Mutating an antibody Fv against a DUF1806 family protein

The target is a DUF1806 family protein: MKAIKKEDVQASLETFLNQPVYIHLETTTGSYSAHKDEQNMTVVAYIRNAKVACSRAKITGEGPFRAGLKTEDGWIYAEGLTDYTVDDEGRLLLAGYLPGGKLAISLQISKKPFAV

The starting Fv, with VH and VL each numbered sequentially: VH: QVQLVESGGGVVRPGRSLRLSCAASGFRFRRFDMNWVRQAPGKGLEWVAYISYDGSKKYYRDSVKGRFTISRDDSKNTLYLQMNSLRTEDTAVYYCAREPFPHLPRGSSDDSVIVWGLGTTVTVSS VL: DIVMTQSPLSLSVTPGEPASISCRSSQSLLSKKGENLLDWYLQKPGHSPQLLIYLASNRASGVPDRFSGSGSGTEYTLKISRVEAEDVGVYYCMQDLSVRWTFGQGTKLEIK

Predicted complex (target, then binder):
């Protein structure tokens, strides 16, 4: 992943508007424990494969950043975002890291369902 | 470019110590869990030790527990393996390996795959 | 520890012919997220391990499409549809379900 460039993330967000998309949104206290041999509660709350259509999407701030997605009757927000990538499948993958390397939040957007 | 380069290997007698270093570049080292893996001559790959991104968790293979210590210095982007009381069976090529981010779809970026170092050779012989 | 068992331990293959390598784990490698946490590596002579297949069935970037992976739970297979001279080396399966990584014994592939 690379540091967020606001204009590039904004352009990517706009490719998802006005069509069904799938959302992962996770809050976390660390990056590794949820699927490893040792039990740690590293994912505090999550949304997996929520299907939505968004009429607006915006990234704001100067670092860390906030992403907002306008749904029919509500909003999806993720704050504290620092890094992004767009993968070979065209998925937008956003993450928020604290100083020291701790992953605090991830927001991921895809036109196809994520593998669950 | 994501890269891991090990150093500090050599030839030593049984009972001696070595410290291996793994220099990391091209990624945010402090964000990643790290491992050491070794390979004895003509043998398969064998996991040795693990350290979490913040250094709060360390795990060892039973055969090295109490003799080896994994550590990291995030200010130098460097992983270490302190090897004490070396035995002939510790003779191997030692690789450092970077854990992927499990929260990313695997293969979606360089952060979502394991990265292997080049290896450094340790020979323990009398 | 999760025991990984590869079969066969060696293969001698005529160029252009298929090859198949199996890997069995002592317990399911299915994660809480529903992913099979099994990777396949090729170690060419004199080199570090190179990722071929991740999550049982996905080719890594730059890996030819003659390589394919399949399987779930405790049983996994790597197939090479047409072996080429550059495919020589030792193939390892590895589980990443546990922080304590374990590898299969390795399968040495040679050209007849």
């Amino acid at each position: 992943m690379k540091a967020i460039k606001k204009e590039d993330v904004q352009a990517s967000l706009e490719t998802f508007l006005n069509q069904p998309v799938y959302i992962h949104l996770e809050t976390t206290t660390g990056s590794y424990s949820a699927h490893k041999d040792e039990q740690n509660m590293t994912v505090v709350a999550y949304i997996r494969n929520a299907k939505v259509a968004c009429s607006r999407a915006k990234i704001t701030g100067e670092g860390p950043f906030r992403a907002g997605l306008k749904t029919e009757d509500g909003w999806i927000y993720a704050e504290g975002l620092t890094d992004y990538t767009v993968d070979d499948e065209g998925r937008l993958l956003l993450a928020g890291y604290l100083p020291g390397g701790k992953l605090a939040i991830s927001l991921q957007i895809s036109k196809k369902p994520f593998a669950v | 470019q994501v890269q891991l380069v090990e150093s500090g290997g050599g030839v030593v007698r049984p009972g001696r110590s070595l410290r291996l270093s793994c220099a990391a570049s091209g990624f945010r080292f402090r964000r990643f869990d790290m491992n050491w893996v070794r390979q004895a001559p003509g043998k398969g790959l064998e996991w040795v030790a693990y350290i979490s991104y913040d250094g709060s968790k360390k795990y060892y293979r039973d055969s090295v527990k109490g003799r080896f210590t994994i550590s990291r210095d995030d200010s130098k982007n460097t992983l270490y393996l302190q090897m004490n009381s070396l035995r002939t069976e510790d003779t191997a090529v030692y690789y450092c390996a970077r854990e992927p981010f499990p929260h990313l779809p695997r293969g979606s970026s360089d952060d979502s795959v394991i990265v292997w170092g080049l290896g450094t050779t340790v020979t323990v012989s009398s | 520890d999760i025991v990984m068992t590869q079969s066969p331990l060696s293969l001698s293959v005529t160029p252009g012919e298929p090859a198949s390598i199996s890997c069995r784990s002592s317990q399911s490698l299915l994660s809480k997220k529903g992913e099979n946490l099994l990777d396949w590596y090729l170690q060419k002579p004199g080199h570090s391990p190179q990722l071929l297949i991740y999550l049982a069935s996905n080719r890594a970037s730059g890996v030819p499409d003659r390589f394919s992976g399949s399987g779930s739970g405790t049983e996994y297979t790597l197939k090479i549809s047409r072996v080429e001279a550059e495919d020589v080396g030792v193939y390892y399966c590895m589980q990443d379900l546990s922080v304590r990584w374990t590898f299969g014994q390795g399968t040495k592939l040679e050209i007849k």

All structures and outcomes here are computed rather than measured, so read every effect on binding as a prediction.

The first trial introduces VH D33L in CDR-H1, and the predicted verdict is a large impairment of binding. The aspartate only grazes target Y32, yet with leucine the Fv can no longer be placed reliably on the target. So slight a contact does not explain the loss; perhaps the carboxylate supports the neighboring loops in a way a hydrocarbon cannot. The starting design remains the running best.

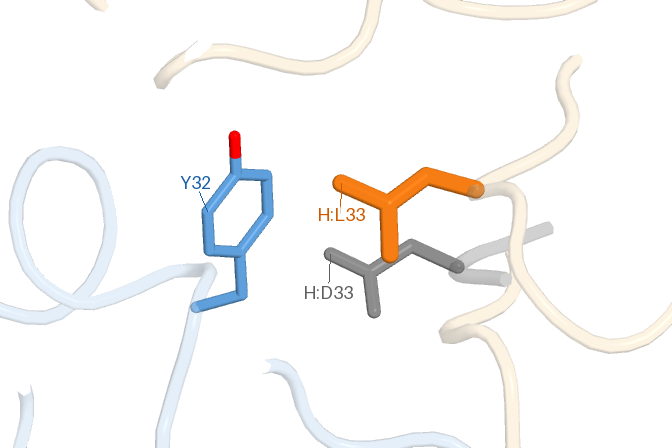
VH D33L beside target Y32, with the old side chain in gray, the new one in orange and the target in blue. These views use one predicted model apiece and draw its polar contacts as dashes; a bond that most other predictions lack is treated as absent in the text.

With VH P102W, in CDR-H3, predicted affinity improves over the running best. Proline lies against target Y32 and H35, and tryptophan keeps those same partners. The likely advantage is that a broad indole offers the two aromatic side chains more surface than the small proline ring does. The mutation is carried forward.

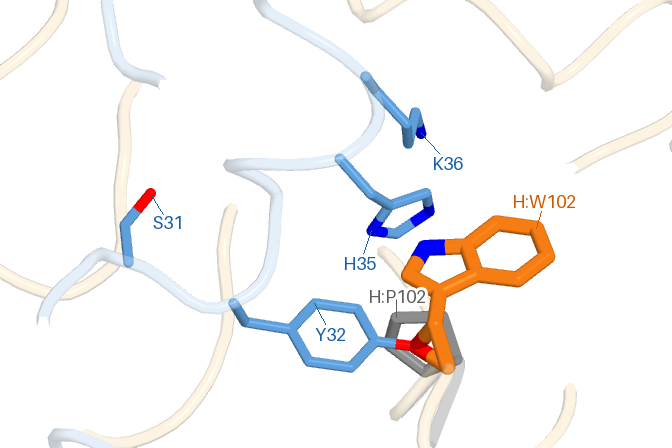
VH P102W with target S31, Y32, H35 and K36.

If that position is then mutated by VH W102F, the Fv is expected to bind less strongly. Phenylalanine still meets target Y32 and H35, so an aromatic ring alone apparently cannot match tryptophan. The size or shape of the fused rings probably matters, and the tryptophan stays.

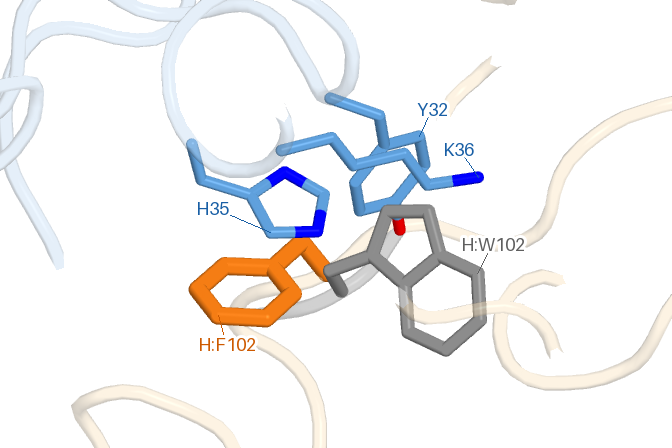
VH W102F with target Y32, H35 and K36.

Following VH P105G, further along CDR-H3, the Fv is predicted to bind far less tightly. Proline nestles against target R91, L93 and F114, whereas the glycine variant has no dependable bound arrangement. Glycine both removes a nonpolar ring from this largely hydrophobic patch and frees a backbone that proline restrains, and either could be costly. Proline is kept.

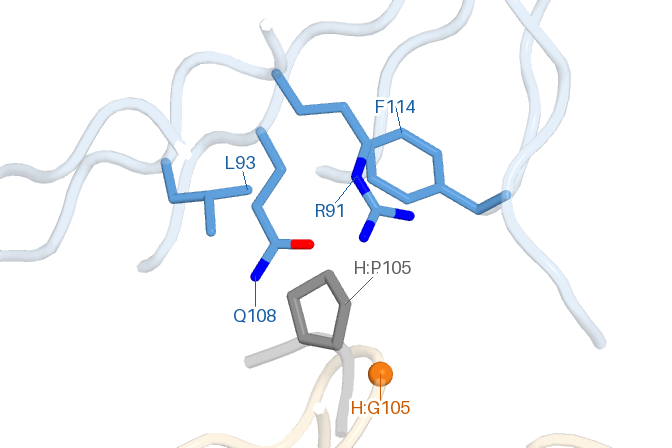
VH P105G, superposed on the earlier design's pose, with target R91, L93, Q108 and F114.

VH F101Q, also in CDR-H3, is computed to be strongly favorable for binding. Phenylalanine simply rests against target Y97; glutamine preserves that packing and adds a hydrogen bond to the same residue. A tyrosine has a hydroxyl as well as a ring, and a flexible side chain ending in an amide seems better suited to that mixed character. VH Q101 joins W102 in the running best.

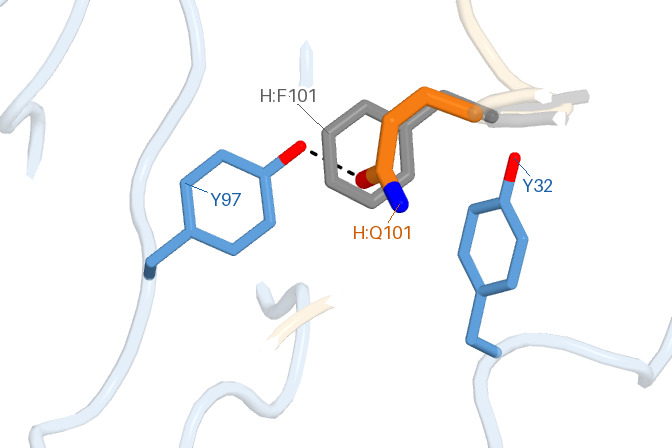
VH F101Q with target Y32 and Y97.

VH R31S, in CDR-H1, gives a worse predicted binder. Arginine forms a salt bridge with target D83 while lying against target Y97 and G101. Serine holds both packing contacts and hydrogen bonds to the backbone of target G101, and the neighboring VH R30 now leans on that glycine too. The salt bridge is gone, however, and the new contacts apparently do not make up for it. Arginine stays.

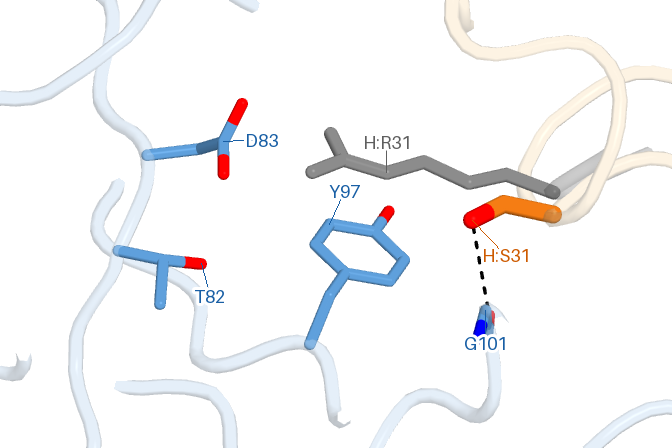
VH R31S with target T82, D83, Y97 and G101.

If VH P100M is introduced in CDR-H3, the prediction is impaired binding. Neither proline nor methionine makes a lasting contact with the target, so the contacts offer no explanation. The proline may help shape the loop that presents VH Q101 and W102, and it is left in place.

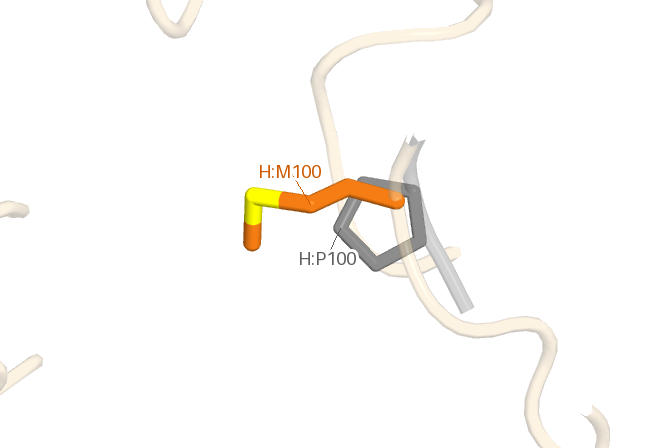
VH P100M, with no target residue near enough to be drawn.

With VH R30T, in CDR-H1, modeled affinity stays about level with the running best. Arginine only brushes target P99, G100 and G101, and threonine brushes the two glycines. This looks like a peripheral position where neither length nor charge contributes much. The mutation is not taken up.

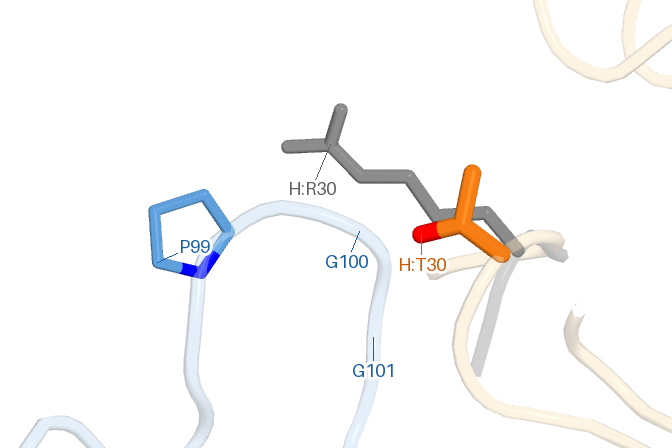
VH R30T with target P99, G100 and G101.

If the Fv carries VH R31L in CDR-H1, it is predicted to bind less strongly. Leucine reproduces the arginine's packing against target Y97 and G101 but has no charge to offer target D83. A nonpolar replacement thus falls short just as the small polar serine does, which points to the salt bridge as the missing ingredient. The running best is unchanged.

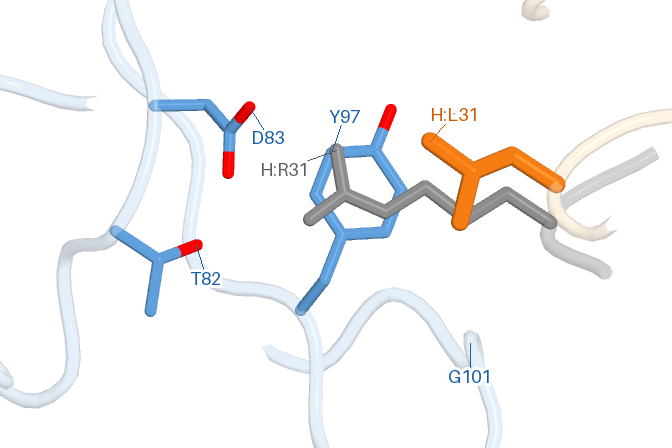
VH R31L with target T82, D83, Y97 and G101.

Following VL G34A, in CDR-L1, the Fv is expected to bind about as tightly as the running best. Glycine and alanine alike make only glancing contact with target V116. Next door, VL E35 gains a salt bridge with target R48, but with no evident net benefit, possibly because the pairing only repays the cost of taking both charges away from water. Glycine is retained.

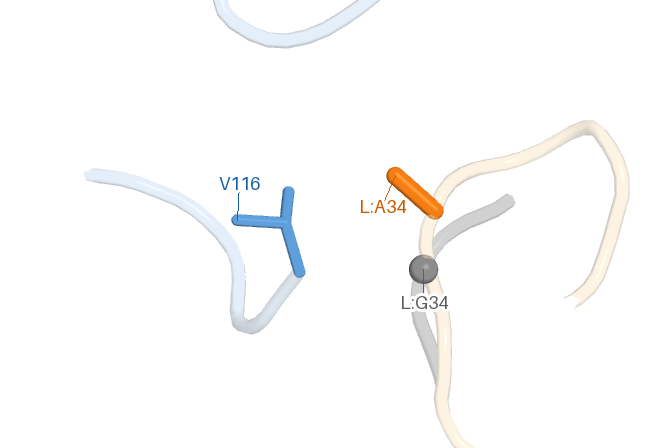
VL G34A with target V116.

VH Y53R, in CDR-H2, is predicted to be unfavorable for binding. Tyrosine sits against target G101 and K102. Arginine stays on the glycine and hydrogen bonds to its backbone but gives up the lysine, which instead packs and forms a salt bridge with VH D54. An aromatic ring is plausibly a better neighbor for that lysine than another positive charge, and the added polar contacts seem not to compensate. Tyrosine stays.

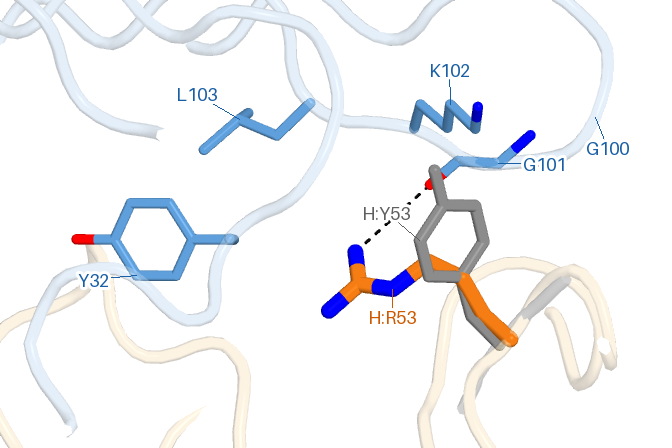
VH Y53R with target Y32, G100, G101, K102 and L103.

VH S108Y, in CDR-H3, makes for a much worse binder in the prediction. Both side chains contact target D87, and elsewhere the variant even gains a hydrogen bond from VH D33 to target S31 and packing between VL V99 and target D37. These contacts do not account for the drop. One possibility is that the bulky ring fits poorly where serine sits and shifts the Fv on the target. Serine is kept.

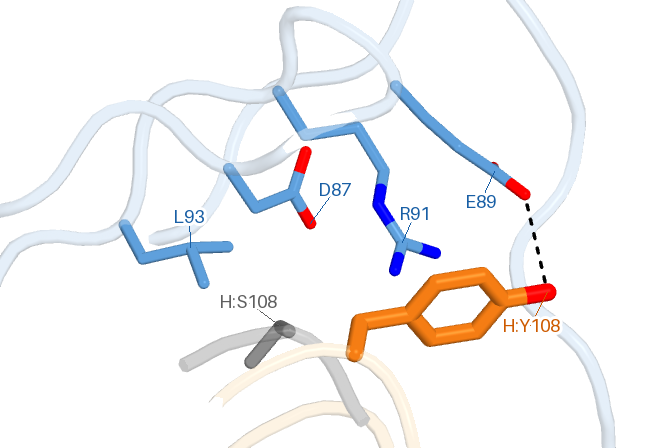
VH S108Y with target D87, E89, R91 and L93.

If VH Y59N is introduced in CDR-H2, the computed verdict is essentially no change in binding. Tyrosine hydrogen bonds to target D37, while the shorter asparagine has no persistent partner on the target. VH W102 also loses its packing against target H35. Neither contact appears indispensable in this setting, but the mutation brings no advantage and is not carried forward.

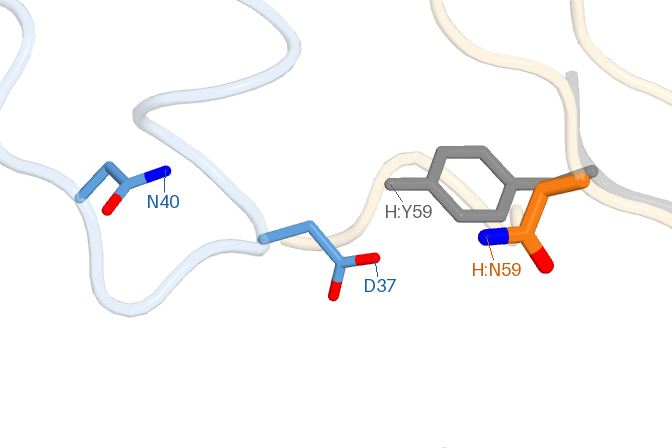
VH Y59N with target D37 and N40.

With VH R31G, back in CDR-H1, predicted affinity falls far below the running best. Glycine loses both the salt bridge to target D83 and the packing against target Y97, and only skims target G101. The surroundings of that tyrosine also rearrange: VH Q101 no longer packs against it, while VH R28 and H103 now do, the histidine adding a hydrogen bond. Losing the side chain's packing along with its charge may be why glycine fares worse than serine or leucine. Arginine is retained.

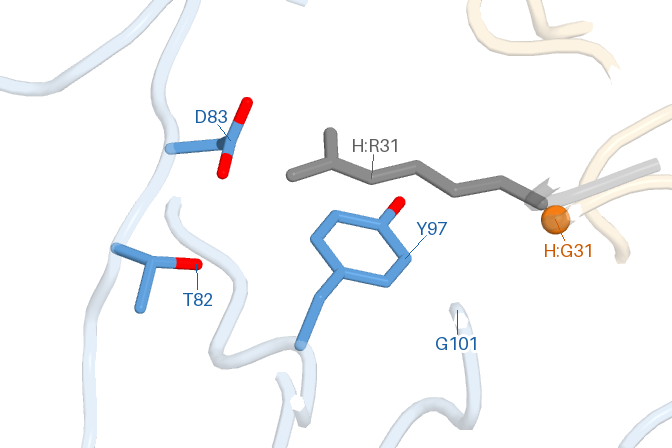
VH R31G with target T82, D83, Y97 and G101.

If the same position is mutated by VH R31M, the Fv is expected to bind much less strongly. Methionine still lies against target Y97, but it makes neither the salt bridge to target D83 nor the contact with target G101. New hydrogen bonds appear elsewhere, from VH R28 to the backbone of target M1, from VH H103 to target Y97, and from the VL K32 backbone to target Y46, without rescuing it. Every replacement tried for VH R31 loses the salt bridge, and the two most damaging also stop packing against target G101, which suggests that both interactions count. Arginine stays.

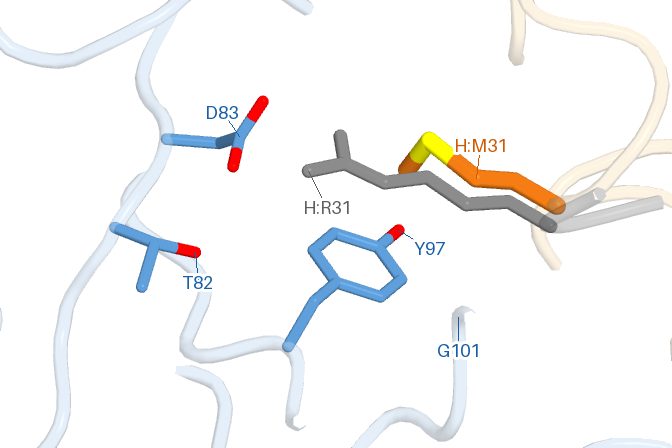
VH R31M with target T82, D83, Y97 and G101.

The best design overall carries VH F101Q and P102W. It is predicted to bind far better than the starting Fv, and its interface is modeled with confidence.

Its sequence is: VH: QVQLVESGGGVVRPGRSLRLSCAASGFRFRRFDMNWVRQAPGKGLEWVAYISYDGSKKYYRDSVKGRFTISRDDSKNTLYLQMNSLRTEDTAVYYCAREPQWHLPRGSSDDSVIVWGLGTTVTVSS VL: DIVMTQSPLSLSVTPGEPASISCRSSQSLLSKKGENLLDWYLQKPGHSPQLLIYLASNRASGVPDRFSGSGSGTEYTLKISRVEAEDVGVYYCMQDLSVRWTFGQGTKLEIK

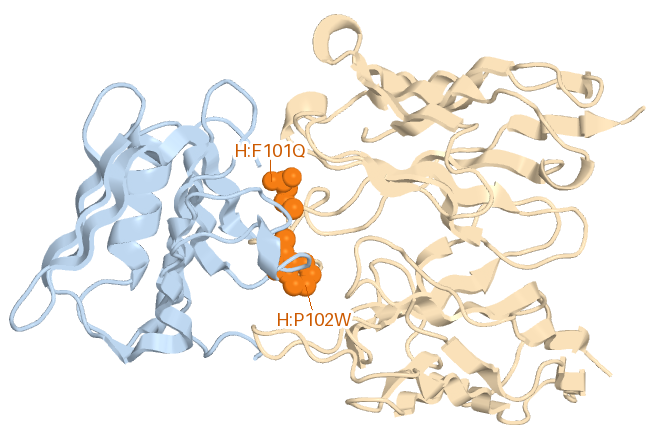
The whole final complex, with the target in pale blue, the Fv in pale orange and the mutated side chains, VH Q101 and W102, as orange spheres.

For this target, the predictions favor an interface built around CDR-H3. That means a side chain at VH 101 that can both pack against and hydrogen bond to target Y97, as glutamine does, and the large indole of tryptophan at VH 102 against target Y32 and H35. They favor proline at VH 105 on the patch formed by target R91, L93 and F114, and a small residue such as serine at VH 108 beside target D87. Outside that loop, they favor arginine at VH 31, pairing with target D83 while covering target Y97 and G101, and tyrosine at VH 53 against target G101 and K102.

The final model also has VH H103 and L104 packing against the target, VH E99 and VL D96 pairing with target K36, VH K57 with target D37, and VL K33 with target E26, though no trial tests these. VH 30, VH 59 and VL 34 each tolerate the one mutation tried, without gain. The predictions argue against removing the charge at VH 31, putting arginine at VH 53, shrinking the ring system at VH 102, adding bulk at VH 108 or giving up the proline at VH 105. They also favor leaving VH D33 and P100 alone, even though these make little or no contact with the target.